# Designing a minibinder against HypA

The target was the bacterial hydrogenase maturation nickel metallochaperone HypA.

Target sequence: MHELSLVLDVIRQVEALARQRGAQRVTSIKLRLGPHAHLSASHLRDLFPLIARGTMAEGARVDIDVRVDPDDPYAHDVLLESVEMEL

Starting binder: QEEEEIEGGRLTIRVEYRISDASARAKKSAEEARREFLYLLRIVLRLFAAGKISASEFISLVLRVIREYREALRAQ

Predicted starting complex, target first:
């Protein structure tokens, strides 16, 4: 999964969560990148605001935690850690 | 494993949802790469046609979709 498709998947998931809770919009998203996920945090930060326009996640803060521990059980993964939304 | 916290009309949900596996991303057939390329391109075209992105943003995204496709072909 490449950076663009990852951003699309993140937005899809946070919108689903927001709809389940009756929220008005998503205000903050936290991602965790494993050291072996081989993704660019800077590219993700550039892409997200463009793709989020017109979605419930428009204008949301995106915090990306780039992990460095190779023994992390999620070393190869990208995790959606938390979502903050406005009810 | 959701953990919810509500404070002043804001809801924070702590979720450990796995979105991407780098090992699944490391190898892709040429057919899969082509299918993903067309899918991503269609989404970018839809955003532009709907007026959600500017012409310069559209060009930038199309170039990125092409770059991701080329990288997928080289990785197989």

Every structure and effect described here was computed, by comparing modelled complexes, and none was measured.

## The binder's third helix and its strands

The first step changed the binder's glutamate 57 to aspartate and glutamate 68 to aspartate, and predicted binding stayed about the same. Both substitutions shortened an acidic side chain on the third helix. The model could not place the binder reliably before or after, so the starting sequence remained the working design.

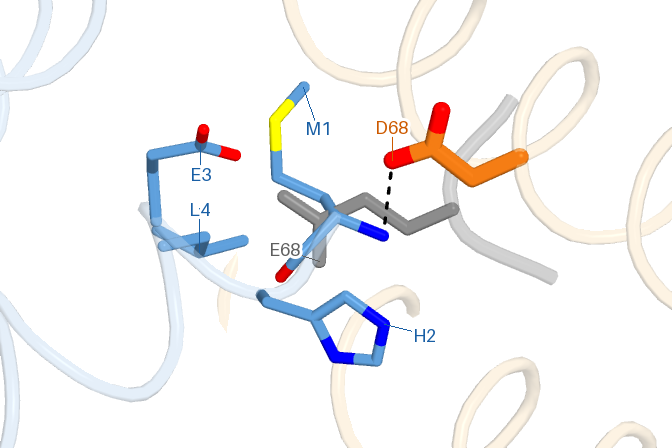
Glutamate 68 to aspartate near target Met1, His2, Glu3 and Leu4, with the old side chain gray, the new one orange and the target's residues blue. Only one of the repeated predictions is pictured each time, with dashes for its possible hydrogen bonds; the text counts only contacts that most of the models share.

Changing isoleucine 13 to threonine and aspartate 21 to threonine left the binder about as likely to bind, by the model. Threonine generally suits strands, where both positions sat, but the binder still had no dependable placement, and neither substitution was kept.

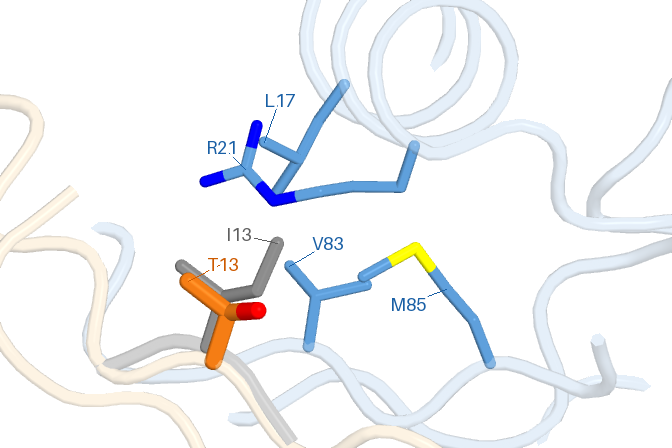
Isoleucine 13 to threonine, with target Leu17, Arg21, Val83 and Met85.

Next came tyrosine 17 to leucine and alanine 72 to leucine, which together were predicted to strengthen binding. A defined complex emerged, with the binder's Leu17, on its third strand, resting against target Gln13 and Leu80 and forming a backbone hydrogen bond with the latter. Binder Leu72 made no consistent contact. That suggested a better fit at position 17, though the two were not tested separately. Both entered the working design.

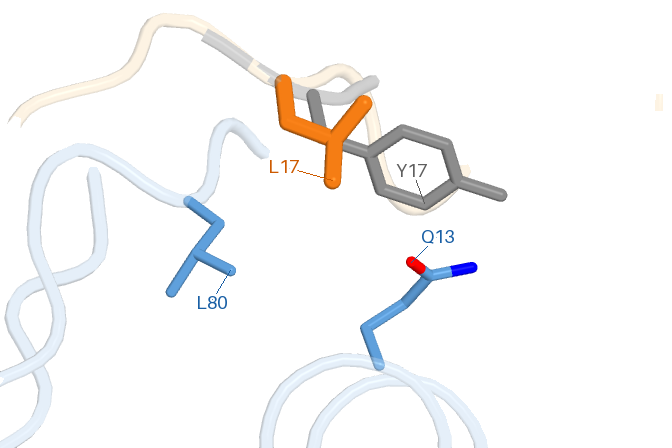
Tyrosine 17 to leucine, with target Gln13 and Leu80.

## Along the target's strand

Isoleucine 19 to valine, paired with serine 20 to glutamine, made no real difference to predicted binding. The binder's Val19 still lay against target Leu6, Val10 and Leu80, exchanging Gln13 for Asp9. Its Gln20 added hydrogen bonds to target His2 and Asp9, while its Arg18 lost touch with target Leu79. The gains and losses may have cancelled, and the pair was set aside.

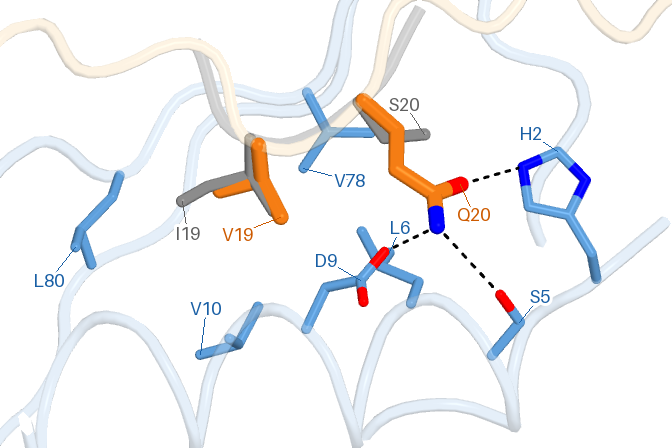
Isoleucine 19 to valine and serine 20 to glutamine, with target His2, Leu6, Asp9, Val10, Val78 and Leu80.

With glutamate 4 to lysine and isoleucine 19 to arginine, the binder became far less likely to bind, by the model, and lost its defined placement. Its Glu4 had formed a salt bridge with target Arg21, which a lysine would tend to repel. Its Ile19 had nestled among target Leu6, Val10 and Leu80, an oily setting for arginine's charge. Either could explain the result, and both were discarded.

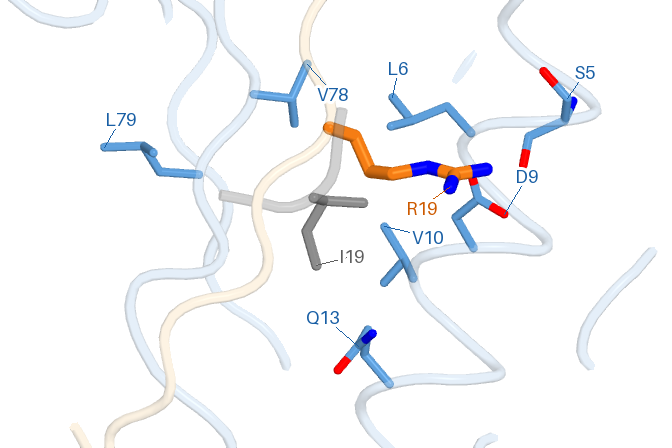
Isoleucine 19 to arginine, laid onto the earlier design's pose, with target Leu6, Asp9, Val10, Gln13 and Val78.

The following step, valine 15 to lysine with glutamate 57 to leucine, was predicted to weaken binding. The binder's Val15, in a loop, had shared a backbone hydrogen bond with target Glu81, and its Glu57 had leaned on target Leu50. The variant could not be positioned with confidence, leaving the cause unclear. The working design stayed as it was.

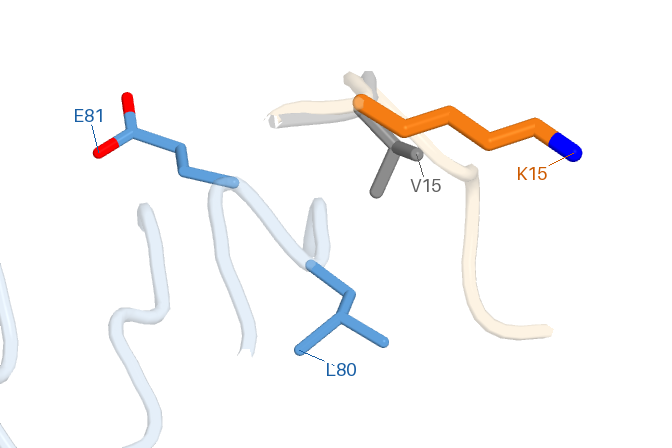
Valine 15 to lysine, with target Leu80 and Glu81.

## Facing the target's helices

Glutamate 2 to glutamine and isoleucine 53 to asparagine, both in binder loops, made binding less likely, by the model. The first removed the charge behind a salt bridge to target Arg21. The second put a polar group where isoleucine had grazed target Leu50 and Arg53. Either loss might have unsettled the complex, which was no longer well defined, and neither substitution was retained.

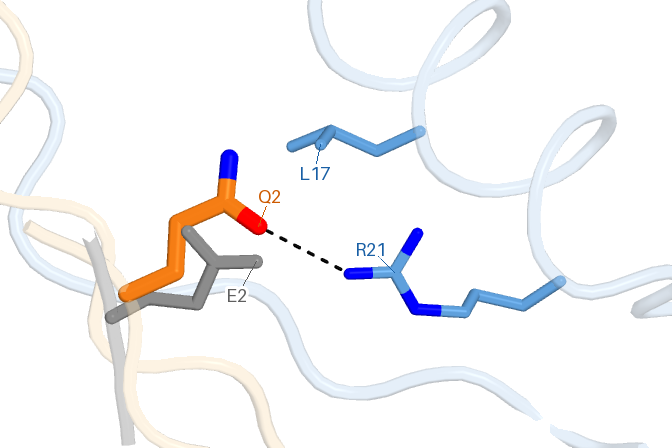
Glutamate 2 to glutamine, with target Leu17 and Arg21.

Replacing leucine 40 with histidine and leucine 61 with alanine was predicted to weaken binding. On the binder's second helix, Leu40 had covered target Leu4, Ser5 and Leu8, and on its third, Leu61 had met target Ile51. The variant had no reliable placement and was dropped. Histidine's ring may have fitted poorly, or alanine may have been too short to reach its partner.

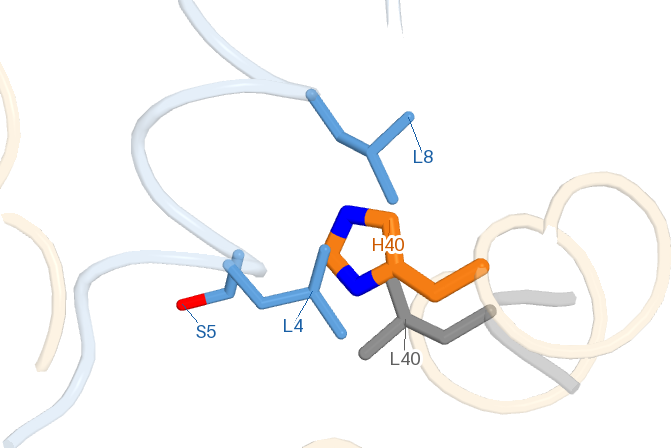
Leucine 40 to histidine, laid onto the earlier design's pose, with target Leu4, Ser5 and Leu8.

## The binder's loop and third strand

When glutamate 16 was changed to leucine and valine 65 to alanine, the binder became far more likely to bind, by the model. Its Glu16 had only brushed target Tyr74 and Leu80, whereas leucine settled against Tyr74 and Leu79, a surface suited to a nonpolar partner. Binder position 65 skimmed target Leu4 in both forms, and binder Ser20 gained a hydrogen bond to target His2. The new packing was a plausible explanation, although it was not isolated. Both substitutions were carried forward.

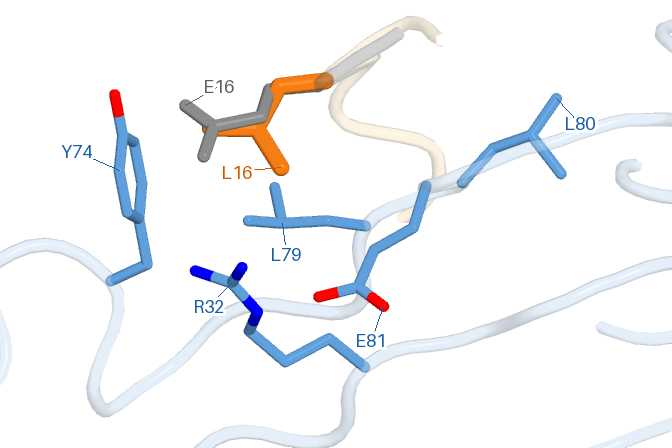
Glutamate 16 to leucine, with target Tyr74, Leu79, Leu80 and Glu81.

Arginine 10 to leucine, valine 15 to alanine and isoleucine 19 to serine were together predicted to weaken binding sharply. Binder position 10 gave up its salt bridge to target Glu84, and Ala15 no longer reached target Leu80. The binder's Ser19 hydrogen-bonded to target Asp9 but abandoned the packing against Leu6, Val10, Gln13 and Leu80. Positions 15 and 19 kept their backbone hydrogen bonds, suggesting that strand pairing needed side-chain support. All three were rejected.

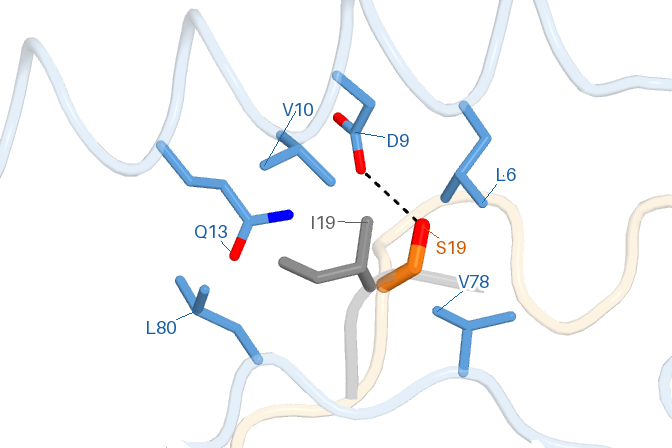
Isoleucine 19 to serine, with target Leu6, Asp9, Val10, Gln13, Val78 and Leu80.

Valine 15 to leucine, along with aspartate 21 to serine, was predicted to strengthen binding. The binder's longer Leu15 reached target Ser82 as well as Leu80. Its Asp21 had sat close to target Asp77, so a neutral serine probably relieved repulsion. Elsewhere, binder Arg25 gained a hydrogen bond to the backbone of target Ala37, and binder Leu72 met target His2 as Ser20 lost its bond there. This became the working design.

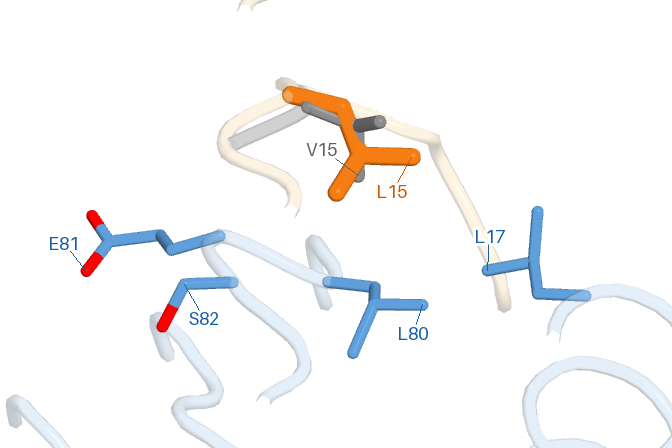
Valine 15 to leucine, with target Leu17, Leu80, Glu81 and Ser82.

After leucine 17 to histidine and glutamate 57 to arginine, the model rated binding much less likely. The binder's His17 hydrogen-bonded to target Gln13 but lost leucine's packing on Gln13 and Leu80. Its Arg57 swapped a salt bridge with target Arg53 for one with Asp46. Binder Ile13 and Leu61 also came away from target Met85 and Ile51, respectively. The new polar contacts apparently could not offset these losses, and the pair was discarded.

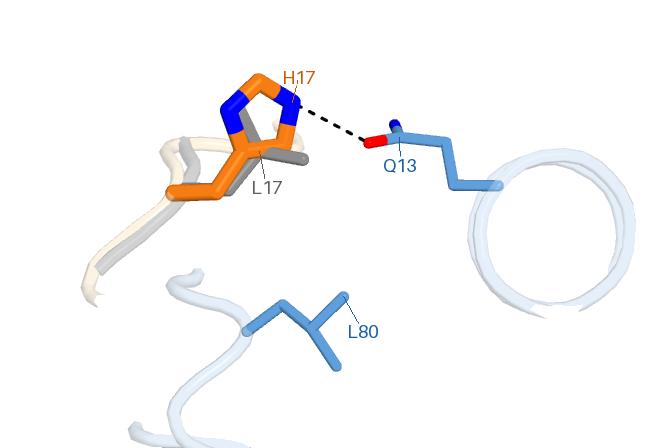
Leucine 17 to histidine, with target Gln13 and Leu80.

## The target's N-terminus and nearby surfaces

Leucine 40 to asparagine and arginine 64 to glutamine made the binder more likely to bind, by the model, and both were adopted. Its Asn40 stayed against target Leu8 and hydrogen-bonded to Ser5, so this site evidently did not require a hydrophobic residue. Its Gln64 still touched target Leu4 but gave up arginine's contact with Leu47 and salt bridge to Glu3. With more lost than gained, the contacts did not fully explain the result.

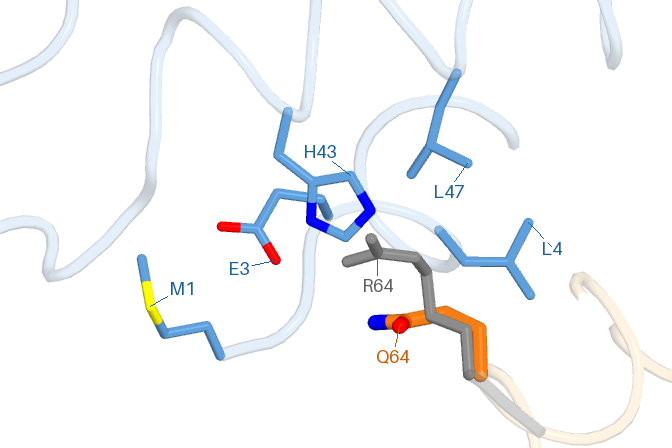
Arginine 64 to glutamine, with target Met1, Glu3, Leu4 and Leu47.

Serine 21 to alanine with leucine 47 to phenylalanine was predicted to weaken binding greatly. The binder's Ala21 lost serine's faint contacts with target His76 and Asp77, while its Phe47 lay on target Ile51 as leucine had. Binder Ser20 and Arg25 stopped packing on target Val78 and His2, respectively. The missing hydroxyl or the bulkier ring may have shifted the fit, but these modest differences hardly accounted for so large a drop. Neither was kept.

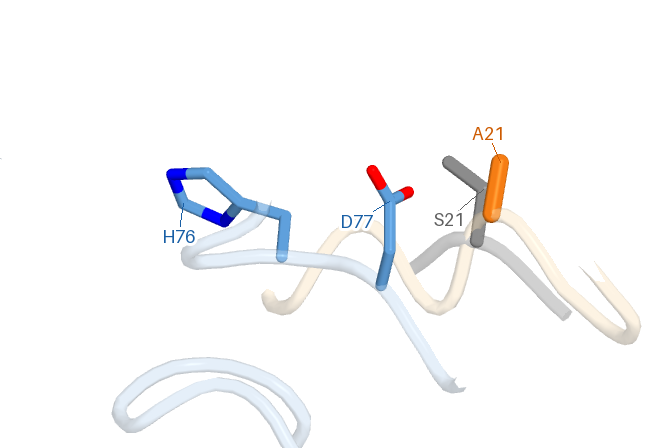
Serine 21 to alanine, with target His76 and Asp77.

The combination of serine 20 to alanine, glutamate 36 to arginine and isoleucine 43 to serine was predicted to strengthen binding. The binder's Ala20 preserved the contacts with target Val78, and its Ser43 still touched target Leu8. The clearest difference was at binder position 36, where glutamate's hydrogen bond to target Ser5 gave way to arginine packing on Ser5 and forming a salt bridge with Asp9. That charge match may have helped, and all three joined the working design.

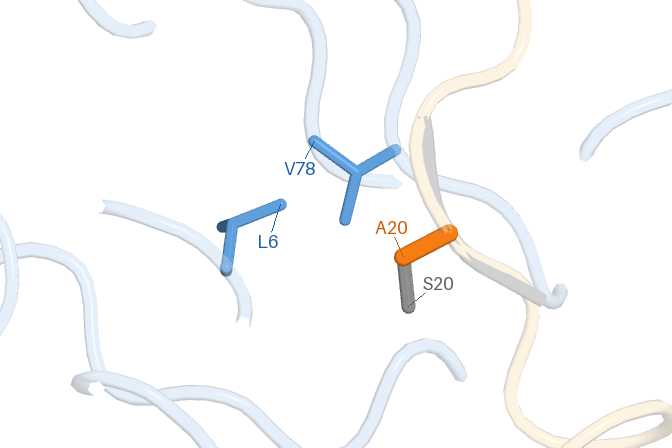
Serine 20 to alanine, with target Leu6 and Val78.

## The two ends of the strand pairing

Leucine 16 to phenylalanine and arginine 18 to phenylalanine left the binder less likely to bind, by the model. Both rings reached target Tyr74 and Leu79, but binder position 18 lost its salt bridge to target Asp77, and binder Ile19 drew away from target Asp9. Extra aromatic contact seemed a poor trade for the charge pair, and the working design was unchanged.

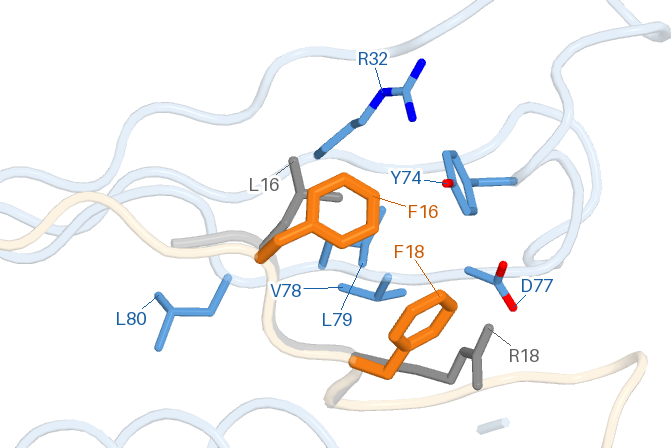
Leucine 16 to phenylalanine and arginine 18 to phenylalanine, with target Tyr74, Asp77 and Leu79.

Leucine 11 to phenylalanine and arginine 25 to tryptophan had little effect on predicted binding. The binder's Phe11 met the same target residues as leucine: Arg21, Met85 and Leu87. Its Trp25 stayed on target His2 and added Leu39, but lost the hydrogen bond to Ala37. Binder Arg10 gained a salt bridge to target Glu86, while binder Glu71 lost a hydrogen bond to His2. These exchanges appeared to balance, and the pair was not adopted.

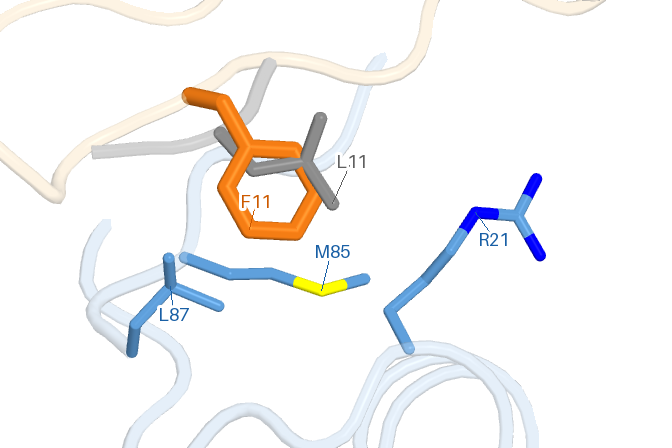
Leucine 11 to phenylalanine, with target Arg21, Met85 and Leu87.

## What HypA wants from a binder

The best design was the one that gained Ala20, Arg36 and Ser43. It had a confidently modelled interface and was predicted to be far more likely to bind than the starting sequence.

Final binder: QEEEEIEGGRLTIRLLLRIASASARAKKSAEEARRRFLYNLRSVLRLFAAGKISASEFISLVLQAIREYRELLRAQ

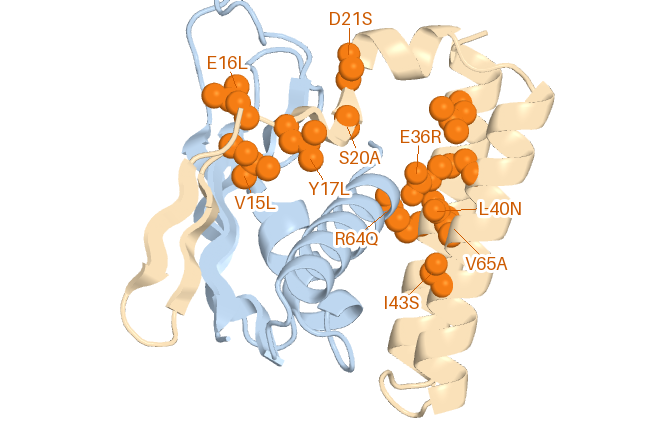
The whole final complex, with the target pale blue, the binder pale orange and the side chains that differ from the start as orange spheres.

The predictions favored a binder that paired its backbone with the target from His76 to Leu87 and covered that seam with aliphatic side chains. Leucines at binder positions 15, 16 and 17 lay over target Leu79 and Leu80, and isoleucine or valine at 19 reached Leu6 and Leu80. Further along, binder Leu11 and Ile13 covered target Met85. Substitutions mostly came in groups, so these single-position preferences remain inferences.

Around this core, the model favored complementary charges: binder Glu2 and Glu4 facing target Arg21, Glu57 facing Arg53, and Arg10, Arg18 and Arg36 facing Glu84, Asp77 and Asp9, respectively. Small polar residues suited binder position 21 beside target Asp77 and position 40 beside Ser5, while leucines at binder positions 47 and 61 covered target Ile51.

The predictions argued against polar or charged replacements at binder positions 17 and 19, an acid at 16 or 21, and giving up the salt bridges to target Arg21, Asp77 or Glu84. None of the variants that added aromatic bulk improved predicted binding.